The nanobody covered a helical surface on the antigenic cell wall galactomannoprotein of Conoideocrella luteorostrata, where exposed hydrophobic side chains lay among acidic ones. All structures and binding outcomes described here were predicted by computation, and none came from an experiment.

Target sequence: MLVKSVLGAAVFAATALADLTSVNNALIKINKDIGSLNTTINGWDGQLFSAIPILAQSWGLEGTIKSGTKTADSSGPLNFDETLVIADSTADVAISAHSILANMVATKPKFDKIIVGTPFALGILKNLRNETAALATSIISKVPAELQPIAKELVGGIDADFAAAVKTYGG

Starting nanobody: QVQLVESGGGLVQAEGSLRLSCLVSGDISLVLFMGWYRQAPGKQREFVARISLLGRTKYADSVRGRFTISKDNSKKTLYLQMGSLQPEDTAVYYCRLLSFGSYWGQGTQVTVSS

Computed backbone of the complex, before any changes:
Amino acid sequence: MLVKSVLGAAVFAATALADLTSVNNALIKINKDIGSLNTTINGWDGQLFSAIPILAQSWGLEGTIKSGTKTADSSGPLNFDETLVIADSTADVAISAHSILANMVATKPKFDKIIVGTPFALGILKNLRNETAALATSIISKVPAELQPIAKELVGGIDADFAAAVKTYGG
Amino acid sequence: QVQLVESGGGLVQAEGSLRLSCLVSGDISLVLFMGWYRQAPGKQREFVARISLLGRTKYADSVRGRFTISKDNSKKTLYLQMGSLQPEDTAVYYCRLLSFGSYWGQGTQVTVSS
């Protein structure tokens, strides 16, 4: 039984090295897409046709988060040091997510003034929240068990920010 | 039980310097991040600087190049060296620590006069 156990451990170790880079790059990309979307929202004049970039970038962000979840799902377990790297990138996302979600709350009056603007924004917020939760679950499942409570604390603030924005938009 | 106590705030002239300290007390096994936030009157609390367990630092754009975050693990103390202070830096500064919970200090007032 020793040979089977040793072989399984070796295969498992070989797949883990690329996993950190892939998961971390997904988080960096998500953070960049959040920043771009937040800039677009800040520059929005509240008119219907000028909201098209908000829609497009929101769908792009959703896709980037979904791709990140697939990357995390196929990752092997992360060790302590790899988890610290992921935590740093996750903390950057949390800061950016807080900023854009606060900005969405502040921008609600502009969405209220356009036909179906508020229900549309609510739909975007709910979809992004669900995809963010799925990503968080996948990443946390790869984190060492002893670090999972800290990881949950770190990402829990992001969901709380989503919950506040969803509530503001009527959800 | 974890407590964070800030010190070093006060009144300073524009272009002056201050060093904030945050003493961490209590039973803490793992500190993932430590950082500084600030809240000016009538504004939301905003991020200032963060240092990770590995020593990586991050700064808000408004303070980059003027502020330096550091820590002394043996003294359980987080520092914020604030240089080239401007009236816009006037705020209550809060120390934050992320571990198996998120902990905040009570804040220390920094006032920059012109």

Residues are numbered sequentially along each chain, without an antibody numbering scheme. In the starting model, the nanobody's CDR2 met target F80, L84 and A91 and formed salt bridges with D88 and D92. CDR3 lay against target P149, I150, E153 and L154, while CDR1 spanned the two stretches. Every substitution was made in the nanobody, on the best design so far.

## Design 1: S99N

S99N lowered predicted affinity sharply. The CDR3 serine had only grazed target I150, yet with asparagine the complex could not be modelled reliably. A residue with so little contact may matter mainly for the shape of its loop.

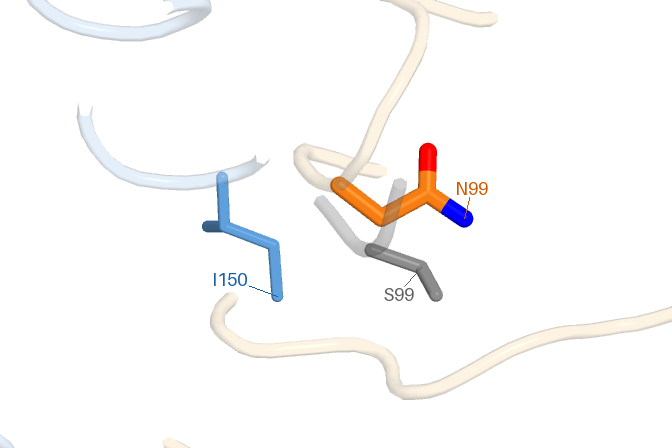
S99N near target I150, with the old side chain in gray, the new one in orange and target residues in blue. Throughout, dashed lines are the polar contacts of just the one model drawn; the text goes by what most predictions agree on, which may be fewer bonds.

## Design 2: L54P

The calculation favored L54P, which became the best design so far. Proline rested against target L84 as leucine had, while the salt bridges from nanobody R50 to target D88 and from K58 to D92 disappeared. These contacts did not explain the gain, but proline may have stiffened CDR2 while preserving a nonpolar surface for L84.

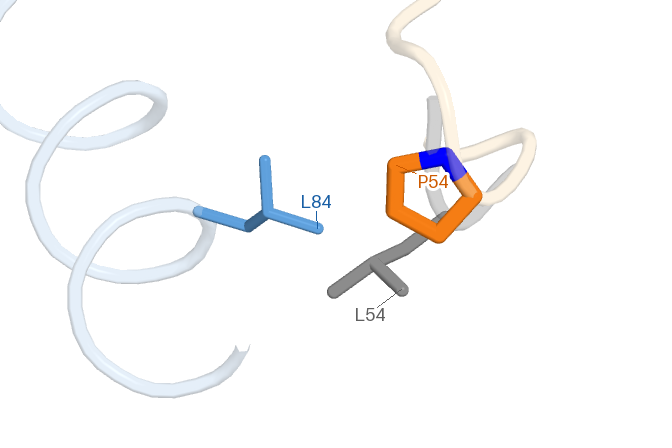
L54P beside target L84.

## Design 3: S102D

Predicted affinity was essentially unchanged by S102D, and it was not kept. The CDR3 serine had leaned on target E153 and hydrogen-bonded to it through the backbone, whereas aspartate made only marginal contact. That bond appeared dispensable in this setting.

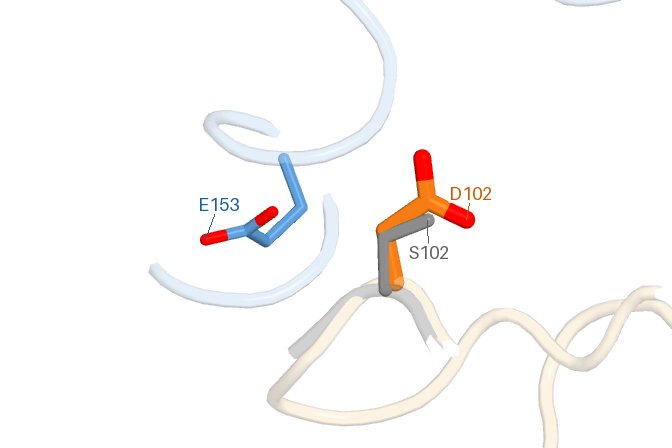
S102D beside target E153.

## Design 4: S99G

With S99G, predicted affinity decreased greatly. Glycine brushed target I150 much as serine had, but the surrounding interface shifted. Nanobody R50 and S52 gained polar contacts with target D88, and R56 with D92, while in CDR1, L30 left I150 and both L32 and F33 left A87. The new polar bonds apparently could not make up for the lost hydrophobic contact.

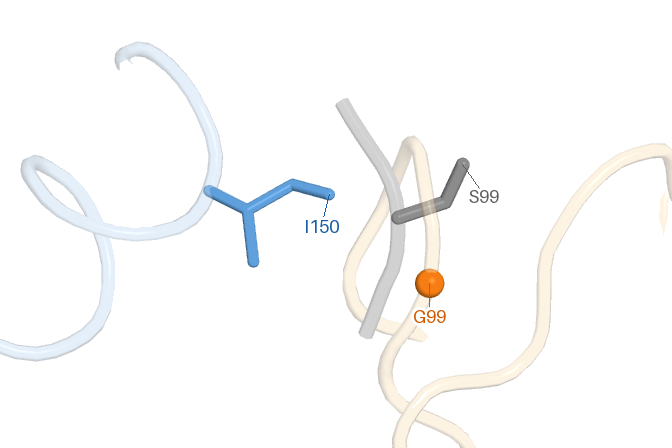
S99G near target I150.

## Design 5: R50S/G101M

R50S/G101M was strongly disfavored by the calculation. In CDR2, R50 had lain over target A91, formed a salt bridge with D92 and hydrogen-bonded to the backbone of D88, whereas G101 in CDR3 had scarcely reached E153. No dependable binding arrangement emerged for the variant. Losing the arginine's charge and reach was a plausible cause, although the substitutions were not separated.

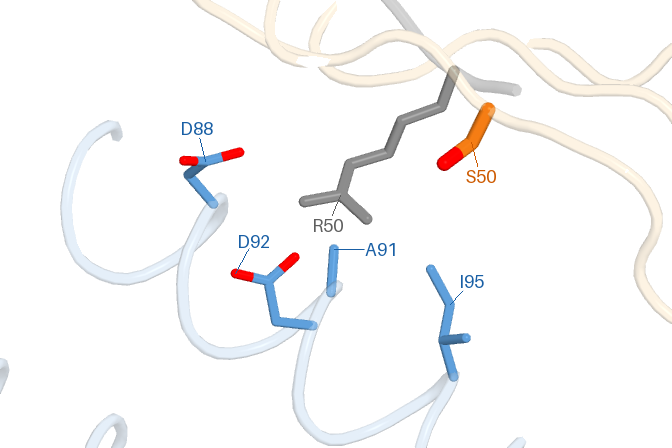
R50S with target D88, A91, D92 and I95.

## Design 6: R56K/G101R

Predicted affinity increased with R56K/G101R, and both substitutions joined L54P in the best design so far. Lysine in CDR2 retained the arginine's close contact and salt bridge with target D88, and R101, like glycine, only skirted E153.

The differences lay elsewhere. Nanobody R50 and K58 recovered their salt bridges to target D88 and D92, respectively, S102 exchanged its packing against E153 for a further hydrogen bond, and F33 drew away from D88. Better charge pairing may have helped, but neither substitution could be credited alone.

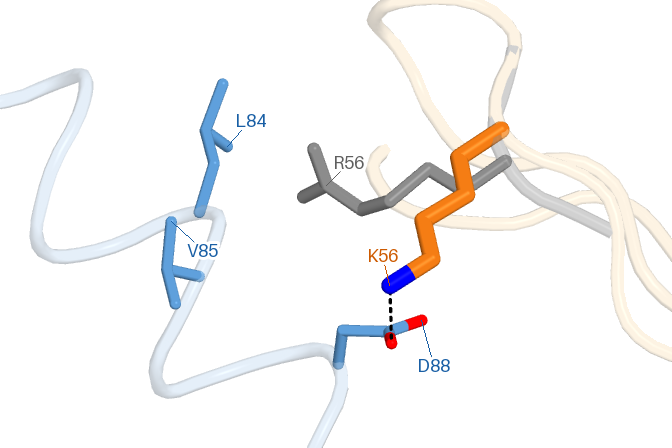
R56K with target L84, V85 and D88.

## Design 7: K58R

K58R caused a large decrease in predicted affinity despite conserving the charge. The CDR2 lysine had paired with target D92, and arginine lay against D92 while bridging to D88 as well. However, nanobody L30 moved from target I150 to F80, P54 lost its hold on L84, and framework R45 lost a backbone hydrogen bond to target H98. The larger head group may have satisfied both acids at the cost of displacing the nanobody.

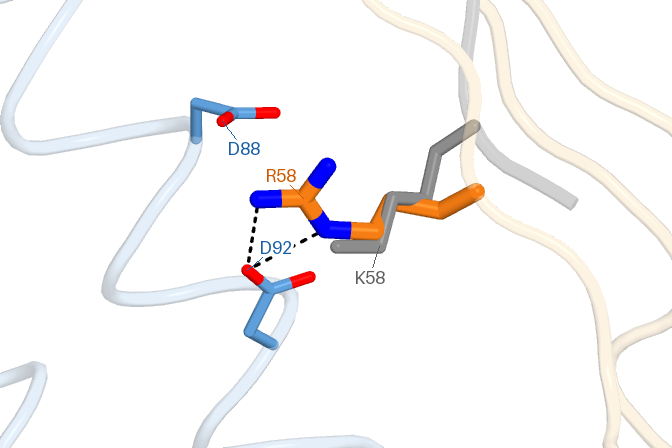
K58R with target D88 and D92.

## Design 8: P54T

Predicted affinity was lower with P54T, so proline was retained. Threonine made only glancing contact with target L84, although nanobody F33 gained contact with target L154. A more polar residue without proline's ring probably suited this hydrophobic spot less well.

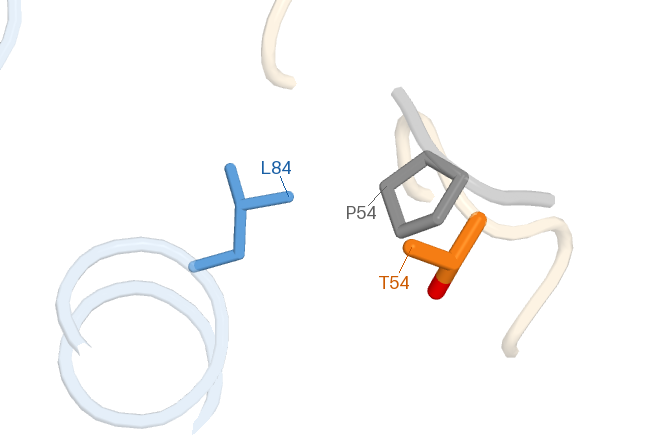
P54T beside target L84.

## Design 9: S99G

S99G, now made in the presence of R56K/G101R, was again disfavored by the calculation, though less severely. Serine and glycine both lay at the fringe of target I150 and E153, and nanobody S102 traded a hydrogen bond to E153 for simple packing. Since asparagine had also fared poorly, serine may have supported a CDR3 conformation that neither replacement maintained.

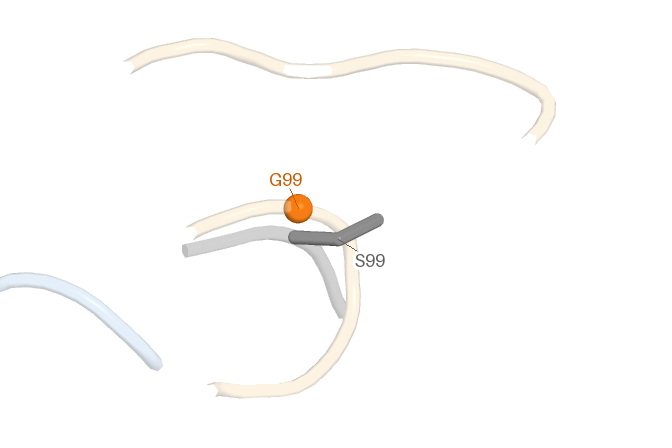
S99G, with no target residue close enough to be drawn.

## Design 10: R50P/F100Y

A steep fall in predicted affinity followed R50P/F100Y. Nanobody R50 had engaged target D88, A91 and D92, and F100 in CDR3 had covered P149 and I150, but the variant could not be placed with confidence. Proline removed the positive charge and may have distorted the strand, while tyrosine added a hydroxyl near a nonpolar patch. Either could have contributed.

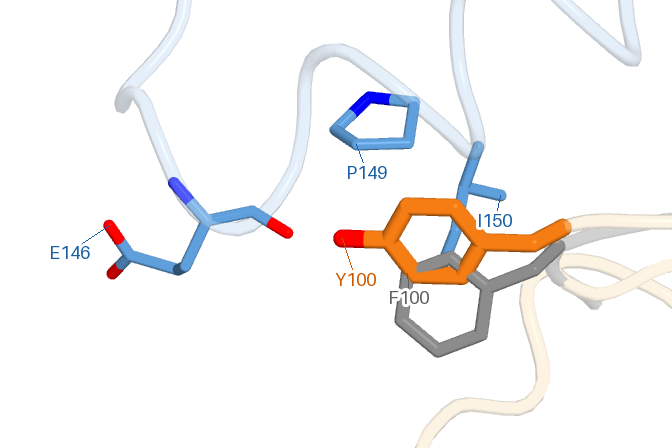
F100Y with target E146, P149 and I150, the variant laid onto the earlier design's pose.

## Design 11: L32F/K58N

The calculation heavily disfavored L32F/K58N. Nanobody L32 had fitted against target A87 and I150, and K58 had paired with D92. The new complex was too uncertain for its contacts to be read. Crowding by the aromatic ring, loss of the salt bridge, or both might have been responsible.

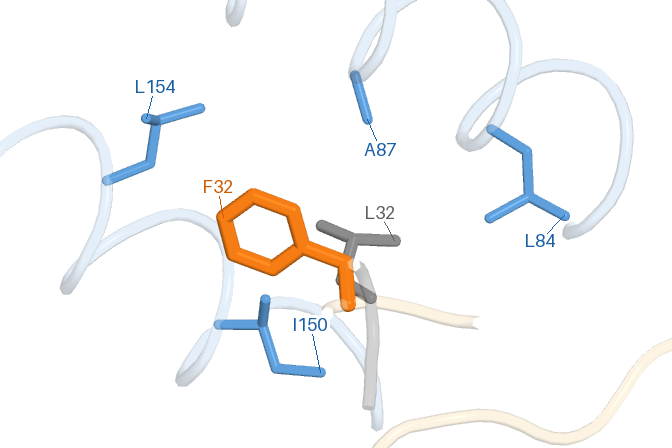
L32F with target L84, A87, I150 and L154.

## Design 12: L30Y/F100Y

Predicted affinity was far lower for L30Y/F100Y. Both original side chains had rested on target I150, with F100 also meeting P149, and the variant had no trustworthy position on the target. The tyrosines may have been too bulky or polar to share this patch, but their individual effects remained unknown.

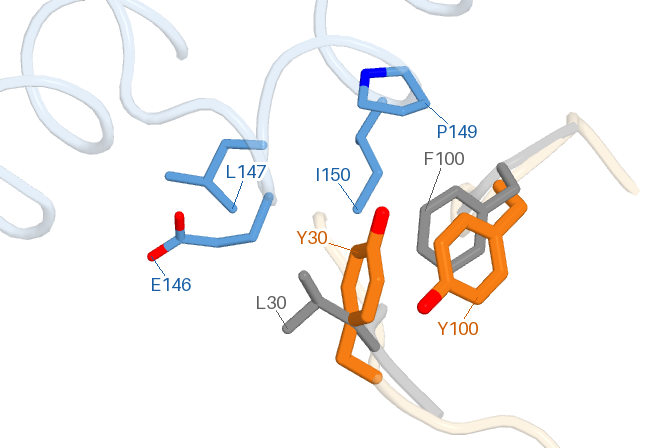
L30Y and F100Y with target E146, L147, P149 and I150, the variant laid onto the earlier design's pose.

## Design 13: L30G

L30G by itself decreased predicted affinity sharply. It removed the CDR1 side chain that had lain against target I150, and no reliable complex was obtained. The result suggested that the leucine provided an important hydrophobic contact, although glycine could also have loosened the loop.

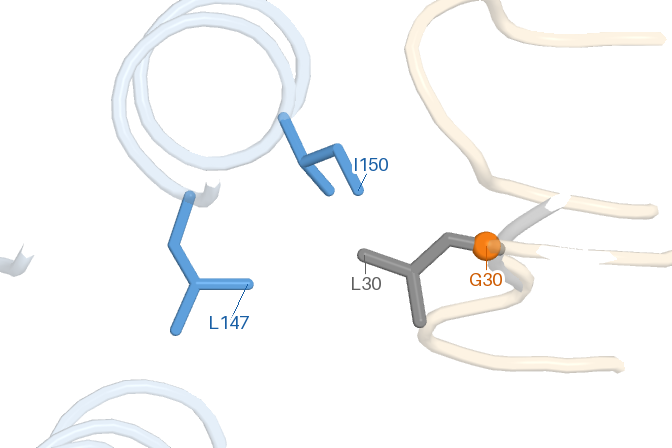
L30G with target L147 and I150, the variant laid onto the earlier design's pose.

## Design 14: P54I/S102Y

With P54I/S102Y, predicted affinity was much lower. Isoleucine, though hydrophobic, hardly reached target L84. Tyrosine lay against target E153 and kept the backbone hydrogen bond, but lost the serine's additional one. Nanobody F33 gained contact with target D88, and L98 with I150, while R45 lost its bond to target H98. The weakened L84 contact recalled P54T, but the tyrosine may have shared the cost.

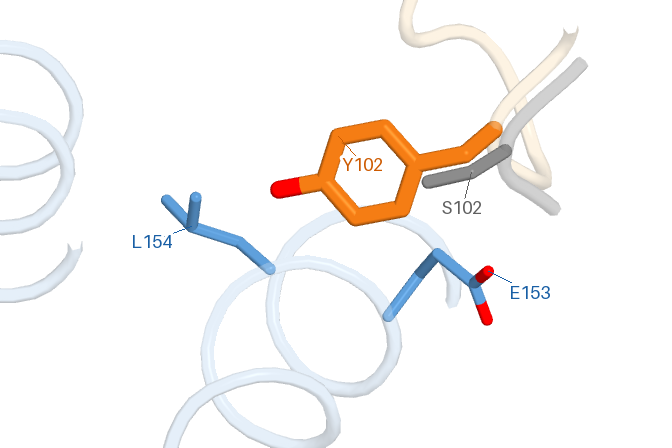
S102Y with target E153 and L154.

## Design 15: R50H

R50H was strongly disfavored by the calculation. Arginine had bridged target D88 and D92, bonded to the D88 backbone and covered A91, whereas histidine left the binding arrangement unresolved. Being shorter and mostly uncharged, it probably could not serve both acids. This single substitution supported the importance of R50 suggested by the paired serine and proline variants.

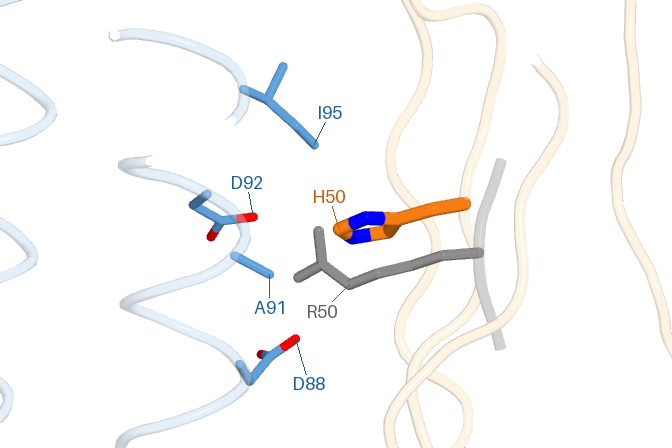
R50H with target D88, A91, D92 and I95.

## Design 16: L98R

Predicted affinity dropped steeply with L98R. The CDR3 leucine had nestled against target E153 and L154, and the arginine variant yielded no credible complex. Although E153 offered an opposite charge, this position seemed to need a compact hydrophobic side chain next to L154.

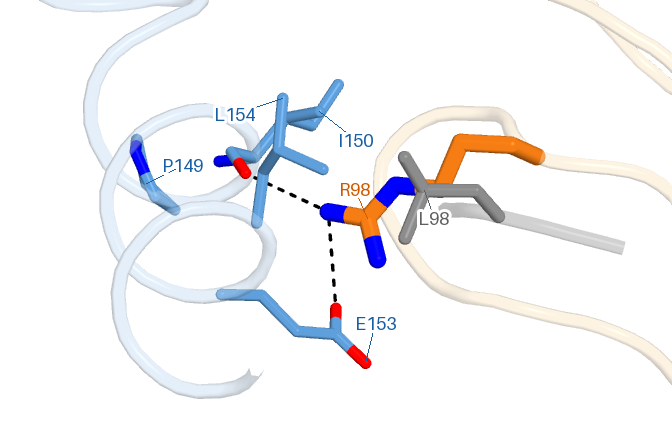
L98R with target P149, I150, E153 and L154.

## Design 17: R101A

R101A left predicted affinity about the same and was not carried forward. Both residues had minimal contact with target E153, and framework Q44 gained a hydrogen bond to target H98. The arginine's charge therefore seemed to contribute little. The earlier gain could still have come from R56K, from replacing glycine, or from both.

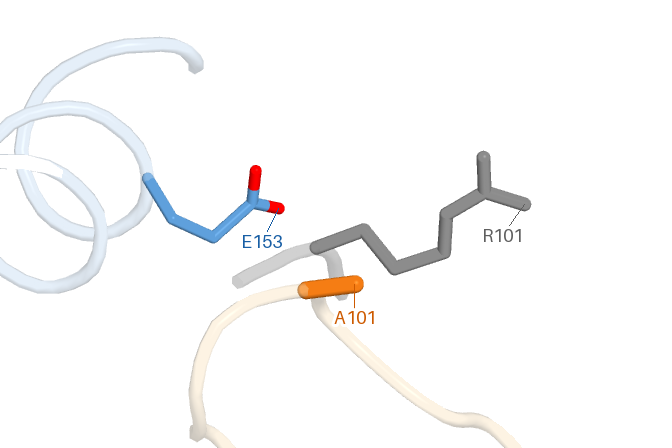
R101A near target E153.

## Design 18: F100E

Predicted affinity was higher with F100E, which was kept. Phenylalanine had covered target P149 and I150, whereas glutamate only skimmed these residues and E153. Nanobody L30 gained contact with target L147, and F33 with D88, while Q44 replaced R45 as the hydrogen-bond partner of target H98. The local contacts did not explain why an acid was favored near an acidic surface. Removing the ring may have let the rest of the nanobody settle more closely.

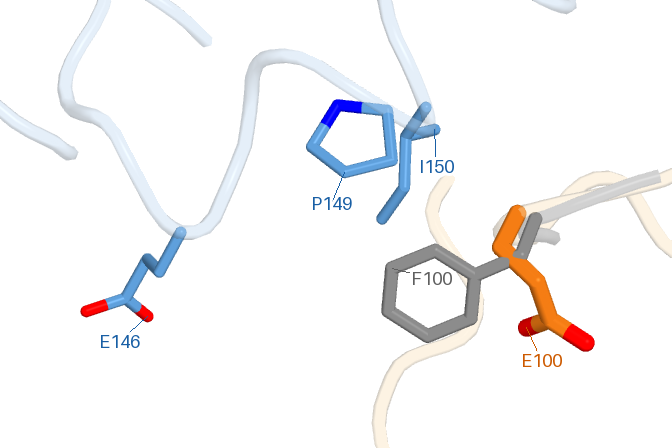
F100E with target E146, P149 and I150.

## The resulting interface

The best design overall carried L54P/R56K/F100E/G101R. Its predicted affinity was far higher than that of the starting nanobody, and its interface was modelled with confidence.

Final nanobody: QVQLVESGGGLVQAEGSLRLSCLVSGDISLVLFMGWYRQAPGKQREFVARISLPGKTKYADSVRGRFTISKDNSKKTLYLQMGSLQPEDTAVYYCRLLSERSYWGQGTQVTVSS

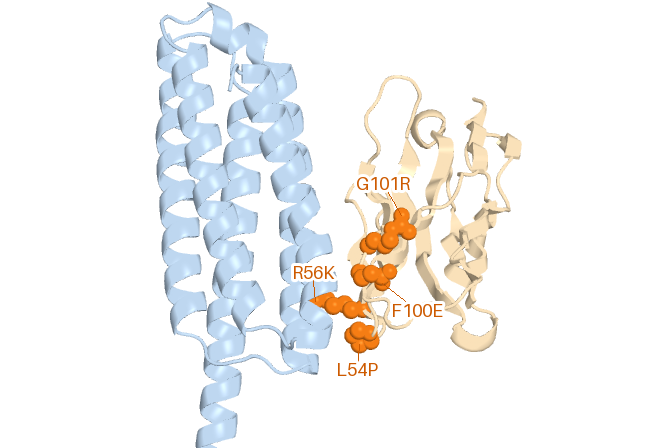
The final complex, with the target in pale blue, the nanobody in pale orange and side chains that differ from the start as orange spheres.

The predictions favored a basic CDR2 facing target D88 and D92, with arginine at nanobody position 50 and lysine at 58. Lysine at 56 also paired with D88, although its advantage was never isolated. Around these charges, they favored hydrophobic contact: nanobody L30 on target F80, L147 and I150, L98 on I150 and L154, and proline at 54 against L84. Nanobody L32, F33, F47 and L53 extended this contact, but none was varied alone.

In CDR3, serine was preferred at 99 despite its slight contact. Position 100 did better with glutamate than phenylalanine, while alanine at 101 and aspartate at 102 were tolerated. The calculations argued against shortening R50, enlarging K58, removing the L30 side chain or placing a positive charge at nanobody position 98. Extra salt bridges were not favored when they came at the expense of hydrophobic contact with target L84, A87 or I150.